The target is a bacterial plasmid stabilization protein. The site lay mainly on two of its helices and the loop between them, and the binder was an 85-residue helical minibinder.

Target sequence: MKIIWSPLSLERAGEIADYIALDKTTAAVEWIEALFDKVEILKSSPEIARIVPESSREDIRELLFGNYRIVYLVNQNQISILTIRHGKQIMPIDELQA

Starting binder sequence: MKEILLYEFKKGKELVKKVDKEKAPKEFKEEAKKLIQILFEIYALYIGGEYIYNKNLSDEEIKKKAEELIKKLEKLREKIEKILK

A model of the two together, with the target as the first chain:
């Protein structure tokens, strides 16, 4: 099982890390490490998380990571990280397009 | 190459600790953001080198990106350490 990070997901992760770094730079680095380690779990358990309710698609799922939603698409042998959003934010439908 | 990427990431983490310990003023905000972004890219490349959607990187592409990131990190380290002194 292969994990591919979309450009949007990388941009979102970087923005979140930048936000955390405003408070404490060490916390931002630790968040980065934890984020990547969390996503690695999907290689062995790709359907561990719930369907994203906003998408109405069974192949788009979200993994909860702290206050963030890691949104991913499941294919046969590939997982695509589509975006990462704060749990209280409205999920833009255009970010769920693979 | 993985060992080099992890080594550089750990060096970057020590620099991050210095920035936090000094309670860097507002003038370090931009440098801290650049540092975090560079470390993010280094760690992403260390894990698999597949941080671009639907693209597998060749060994040569990974090496080139790693060298670019390491060079950027070293330039930023020099700038930050000048400011901290």
């Amino acid at each position: 099982m292969k994990i591919i990070w979309s450009p949007l997901s990388l941009e979102r992760a970087g923005e979140i890390a930048d936000y955390i770094a405003l408070d404490k730079t060490t916390a931002a680095v630790e968040w980065i490490e934890a984020l990547f380690d969390k996503v690695e779990i999907l290689k062995s358990s790709p359907e561990i998380a719930r369907i994203v309710p906003e998408s109405s698609r069974e192949d788009i799922r979200e993994l909860l990571f702290g206050n963030y939603r890691i949104v991913y698409l499941v294919n046969q042998n590939q997982i695509s990280i589509l975006t990462i959003r704060h749990g209280k934010q409205i999920m833009p439908i255009d970010e769920l397009q693979a | 190459m993985k060992e080099i990427l992890l080594y550089e990431f750990k060096k970057g983490k020590e620099l991050v600790k210095k920035v936090d310990k000094e309670k860097a003023p507002k003038e370090f905000k931009e440098e801290a953001k650049k540092l975090i972004q560079i470390l993010f890219e280094i760690y992403a490349l260390y894990i698999g080198g597949e941080y671009i959607y639907n693209k597998n990187l060749s060994d040569e592409e990974i090496k080139k990106k790693a060298e670019e990131l390491i060079k950027k990190l070293e330039k930023l380290r020099e700038k930050i350490e000048k400011i901290l002194k």

All structures and outcomes here were computed, not measured. Each design was made from the baseline, the best design up to that point, and compared with it. Changes are always to binder residues, and the residues they touch belong to the target.

## Design 1

K33->Y replaced a lysine that grazed target D18, and Y43->W a tyrosine lying against target E33 and F36. The pair was probably neutral. Y33 remained peripheral, while W43 rested on I32 and F36, so one aromatic ring apparently stood in for another.

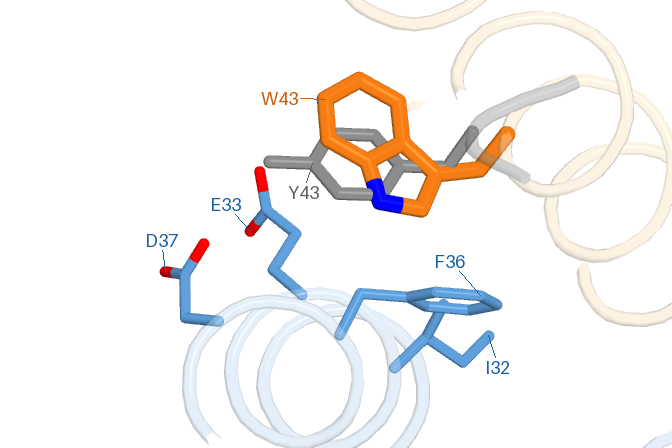
Y43->W beside target I32, E33 and F36, with the old side chain gray, the new one orange and target residues blue. In every panel, a dashed line is a polar contact in that particular model; some don't hold up in repeat predictions, and the text doesn't count them.

## Design 2

I36->W and I47->V altered side chains touching target T25 and A28, and target F36, respectively. The changes seemed to do nothing in the prediction. W36 spread across G14, A17, A21 and I32 and hydrogen-bonded to D18, while V47 kept F36. Wider contact alone was evidently not enough.

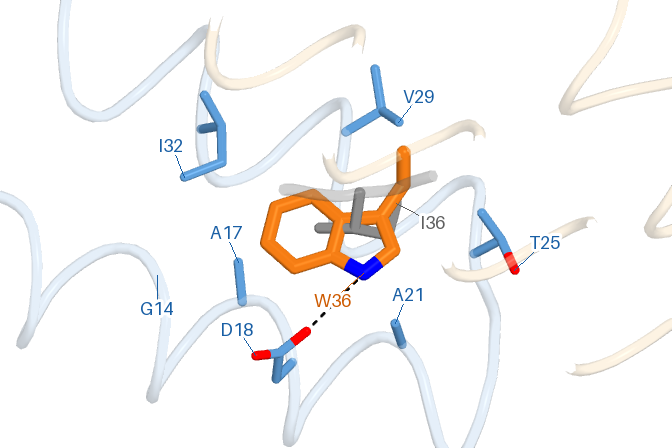
I36->W with target G14, A17, D18, A21, T25 and I32.

## Design 3

F40->L, Y43->V and N54->Q came together. F40 had covered target L10, A13, I32 and F36, Y43 had touched E33 and F36, and N54 had brushed I4. For binding, the set was predicted to be neutral. L40 lost L10 and V43 lost E33, but Q54 settled against I4 and P7, perhaps compensating.

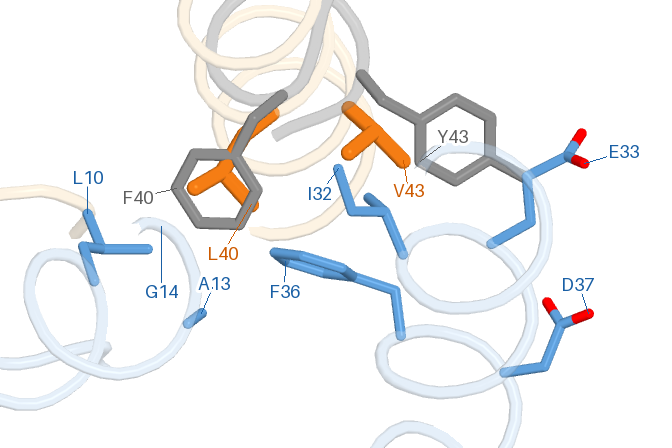
F40->L and Y43->V with target L10, A13, I32, E33 and F36.

## Design 4

F9->G removed a ring from target V29 and E33, and E50->Y replaced a residue skimming target K2 and I4. This was probably a worse binder, and the model could not place it reliably. Losing hydrophobic cover and putting flexible glycine in a helix are plausible causes, though Y50 may have contributed.

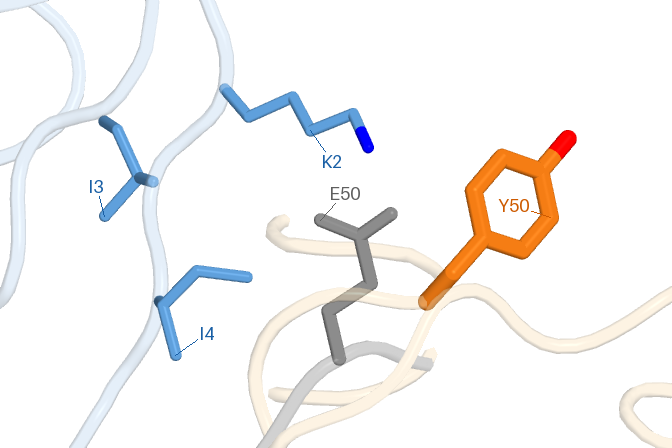
E50->Y near target K2, I3 and I4.

## Design 5

K33->R lengthened the side chain grazing target D18, and A44->T enlarged one on target F36. The changes seemed to help predicted binding, and this became the baseline. R33 formed a salt bridge with D18 and leaned on L22, T44 kept F36, and binder Q37 gained a hydrogen bond to the G14 backbone. Arginine's reach may have suited the acidic D18, but neither change was tested alone.

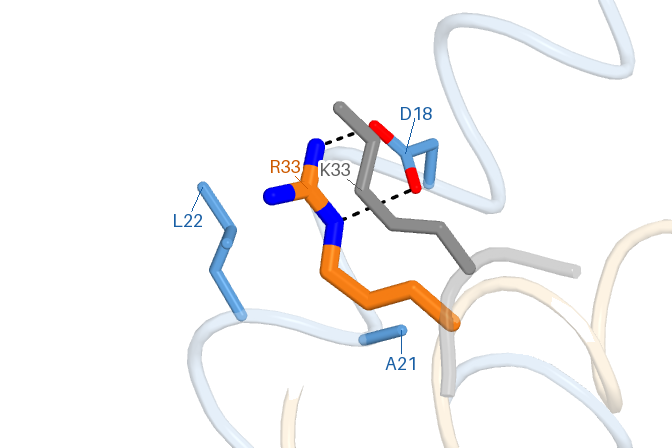
K33->R with target D18, A21 and L22.

## Design 6

K17->E reversed a charge at the edge of target T26, and Y51->F removed the hydroxyl from a ring on target K2. For binding, the pair was computed to be neutral. E17 stayed marginal and F51 shifted to I4, suggesting tolerant rim positions.

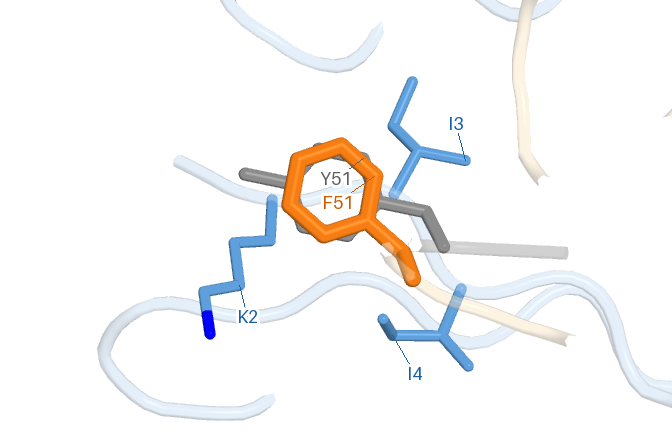
Y51->F near target K2, I3 and I4.

## Design 7

F40->H replaced the ring covering target L10, A13, G14, I32 and F36, while Y43->V shortened its neighbor on I32 and F36. The result was probably a worse binder. H40 hydrogen-bonded to the L10 backbone, but both positions lost I32. Since V43 had been tolerated alongside L40, polar histidine on this hydrophobic patch was the likelier problem.

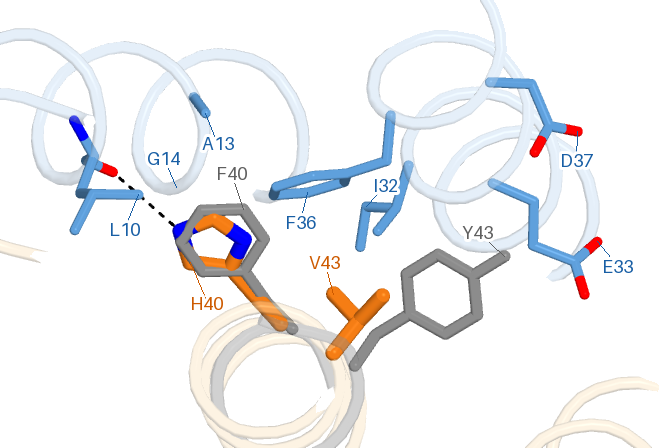
F40->H and Y43->V with target L10, A13, G14, I32 and F36.

## Design 8

R33->W replaced the arginine paired with target D18, and Y43->I the ring on target I32 and F36. The changes seemed to hurt in the prediction, and no dependable binding mode emerged. Bulk at 33 or reduced cover at 43 could have been responsible.

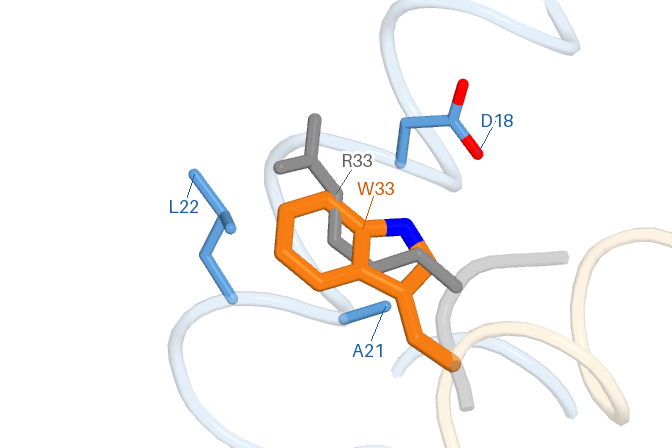
R33->W near target D18, A21 and L22.

## Design 9

D20->L replaced an aspartate hydrogen-bonded to the backbone and side chains of target T25 and T26. Y43->F trimmed the residue on target I32 and F36. For binding, the pair was predicted to be detrimental, leaving the binder's placement uncertain. Leucine's side chain cannot make those hydrogen bonds, which probably mattered more than the conservative change at 43.

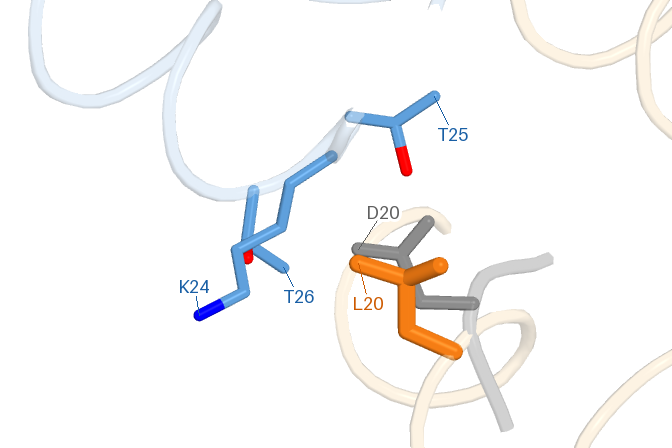
D20->L near target K24, T25 and T26.

## Design 10

Q37->K altered the hydrogen-bond partner of the target G14 backbone, and F40->T replaced the ring spanning target L10 to F36. This was probably a worse binder, with no trustworthy docked structure. Threonine was likely too small and polar for that patch, although K37 may share the blame.

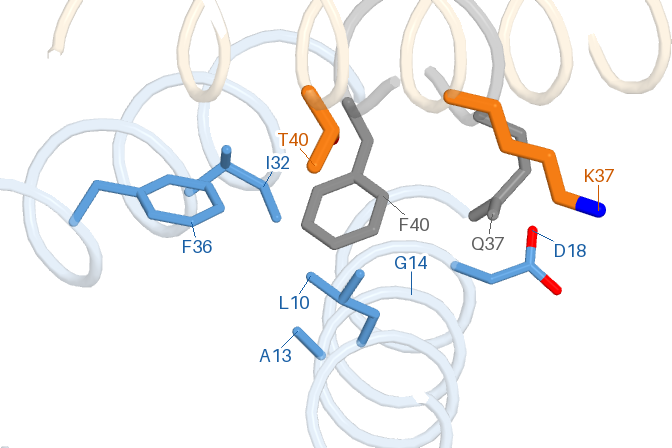
F40->T and Q37->K near target L10, A13, G14, I32 and F36.

## Design 11

R33->N shortened the residue on target D18 and L22, and I52->V the one on target W5. The changes seemed to make no difference to predicted binding. N33 only grazed D18 and A21, and V52 only L10. The salt bridge therefore appeared dispensable here.

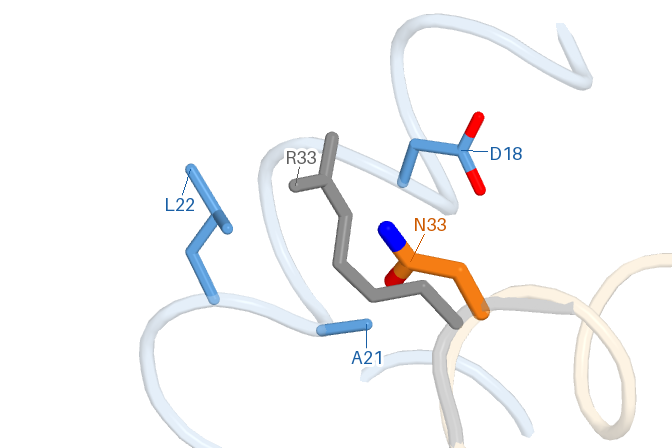
R33->N with target D18, A21 and L22.

## Design 12

K13->L removed a salt bridge to target E33 from a position also touching V29. V16->R put a long, charged side chain where valine met target T25, T26 and V29. For binding, the pair was predicted to be strongly detrimental, and the complex could not be modelled with confidence. Crowding at 16, the lost charge pair, or both may explain it.

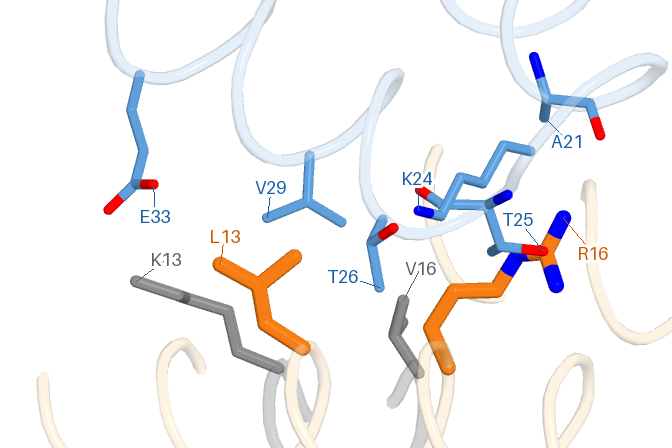
V16->R and K13->L near target T25, T26, V29 and E33, with the variant laid onto the baseline's pose.

## Design 13

I36->V shortened the side chain on target A17, A21, T25 and A28, and F40->Y added a hydroxyl to the ring over target L10, A13, G14, I32 and F36. This was probably a better binder, and it became the baseline. V36 kept all but A17. Y40 hydrogen-bonded to the L10 backbone and, unlike histidine, still reached I32. That combination may have helped, though V36's share was not isolated.

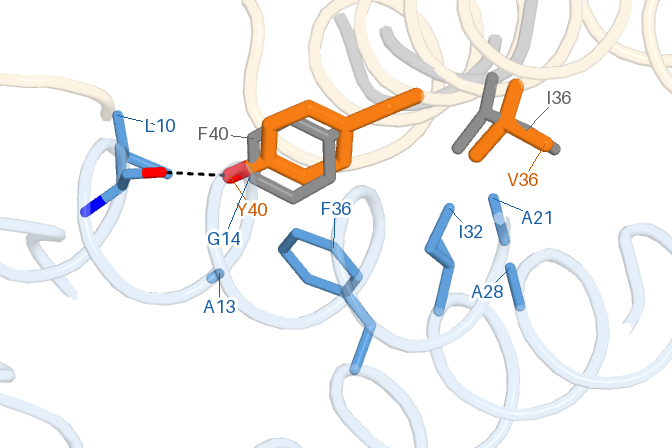
F40->Y and I36->V with target L10, A13, G14, A21, A28, I32 and F36.

## Design 14

A32->G, G48->L and I52->L came together. A32 had brushed target T25, G48 had no steady contact, and I52 had rested on target L10. The changes seemed to help predicted binding and were carried forward. L48 reached W5 and L10, while G32 and L52 made only glancing contact. Covering that hydrophobic spot, with a residue that favors helices more than glycine does, was the likeliest benefit.

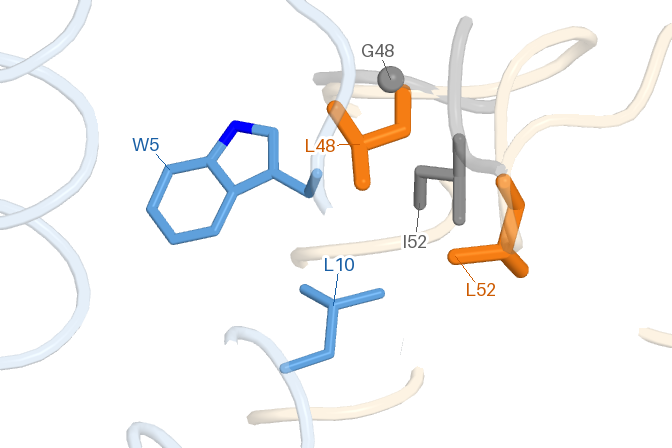
I52->L and G48->L with target W5 and L10.

## Design 15

F9->R replaced the ring on target V29 and E33, and V36->I restored isoleucine against target A17, A21, T25 and A28. For binding, the pair was predicted to be highly detrimental, and the binder found no convincing position. Earlier baselines had accommodated I36, so suspicion fell on putting a charge over hydrophobic V29.

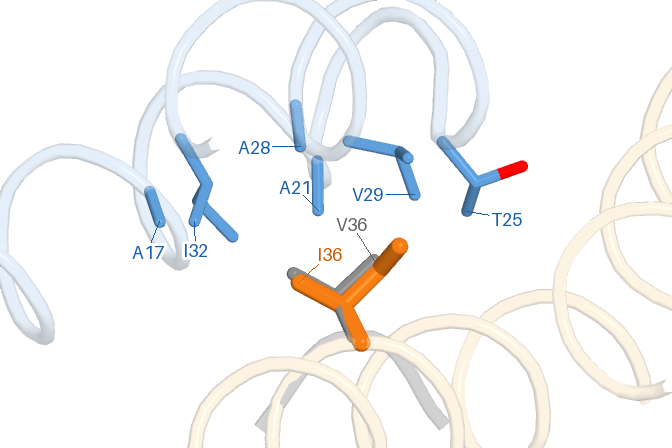
V36->I near target A17, A21, T25 and A28.

## Design 16

V36->W, Q37->S and Y53->M altered residues touching, in turn, the target surface around A21 and A28, the G14 backbone, and L10. This was probably a much worse binder. W36 reached V29 and I32 and hydrogen-bonded to D18, S37 lost steady contact, and M53 moved to I4. Binder D20 lost its bond to the T25 side chain, and binder R33 its salt bridge. Tryptophan had been tolerated in design 2, so the disruption may have depended on the surrounding changes.

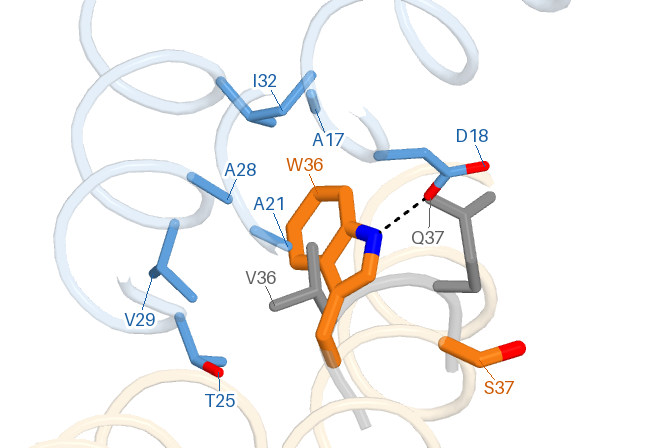
V36->W and Q37->S with target A17, D18, A21, A28, V29 and I32.

## Design 17

T44->A restored alanine against target F36, and L76->I altered a third-helix residue with no steady target contact. The changes seemed to do nothing to predicted binding. A44 merely skimmed F36 and I76 stayed off the interface, suggesting that threonine contributed little.

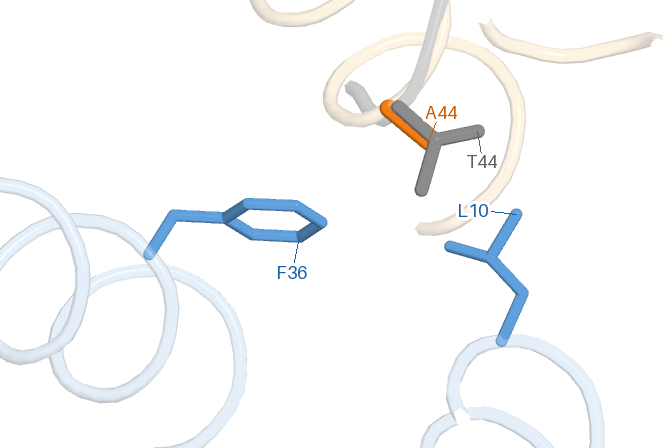
T44->A with target L10 and F36.

## Design 18

V16->A shrank the residue on target T25, T26 and V29, and F28->L changed one with no lasting target contact. For binding, the pair was predicted to be beneficial, giving a new baseline. A16 kept T25 and T26, and L28 remained clear of the target. Binder L39 now met V29, binder L52 met L10, and binder K29 hydrogen-bonded to the L22 backbone. Smaller side chains may have let the helices settle differently, though the contacts did not show which change mattered.

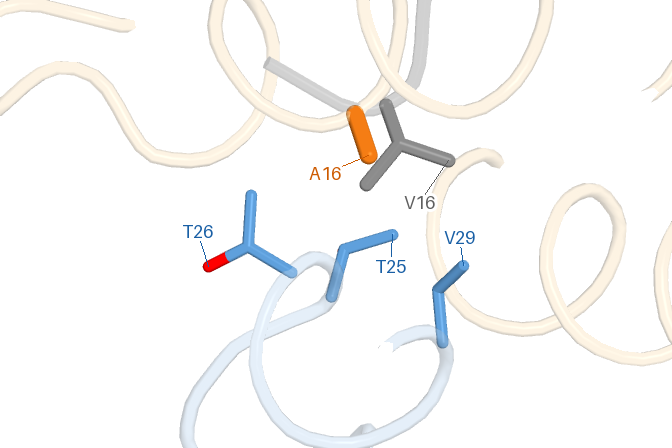
V16->A with target T25, T26 and V29.

## Design 19

D20->N removed the charge from the residue hydrogen-bonded to target T25 and T26, and Y43->I replaced the ring on target I32, E33 and F36. This was probably a far worse binder. N20 kept the backbone bonds and the bond to T26 but lost the one to the T25 side chain, and I43 barely reached I32 and F36. Loosening both patches at once may have been the cause.

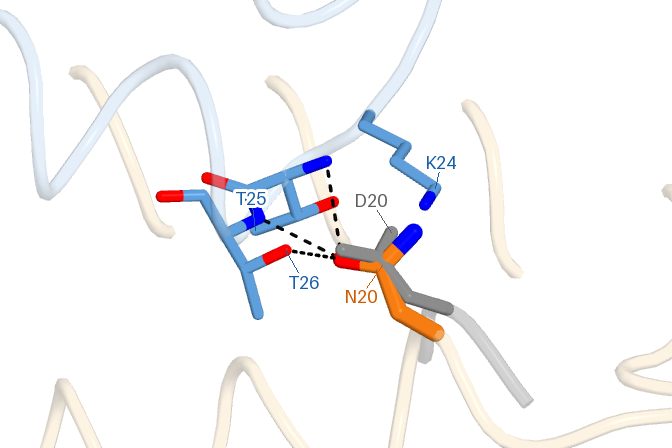
D20->N with target K24, T25 and T26.

## What the predictions favored

Design 18 was the best overall, with a confidently modelled interface and predicted binding far better than the start. It carried V16->A, F28->L, A32->G, K33->R, I36->V, F40->Y, A44->T, G48->L and I52->L.

Final binder sequence: MKEILLYEFKKGKELAKKVDKEKAPKELKEEGRKLVQILYEIYTLYILGEYLYNKNLSDEEIKKKAEELIKKLEKLREKIEKILK

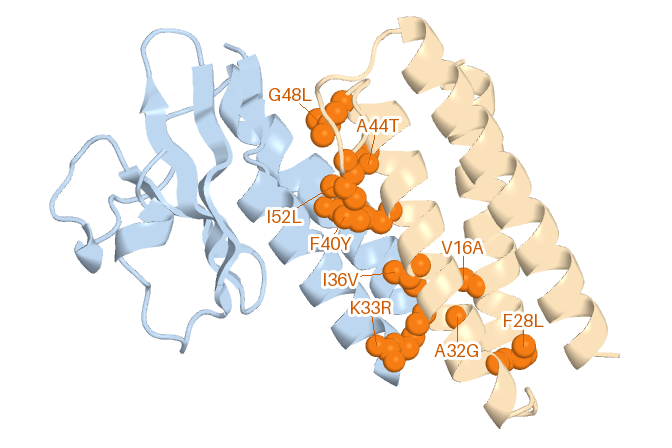
The final complex, with the target pale blue, the binder pale orange and side chains that differ from the start as orange spheres.

The predictions favored hydrophobic cover on target L10, A13, I32 and F36, best supplied by tyrosine at binder 40, which also bonded to the L10 backbone, with an aromatic ring at 43. They favored leucine at binder 48 against target W5 and L10, and compact residues at binder 16 and 36 beside target T25. Binder D20 hydrogen-bonded to target T25 and T26, while binder F9 and K13 held target V29 and E33. Binder R33 suited target D18 but appeared optional.

Because changes came in groups, single-residue lessons remained inferences. The designs predicted to bind worse argued against replacing binder F9, K13, D20 or Q37, against histidine or threonine at 40, isoleucine at 43 and arginine at 16, and against adding bulk merely to touch more of the target.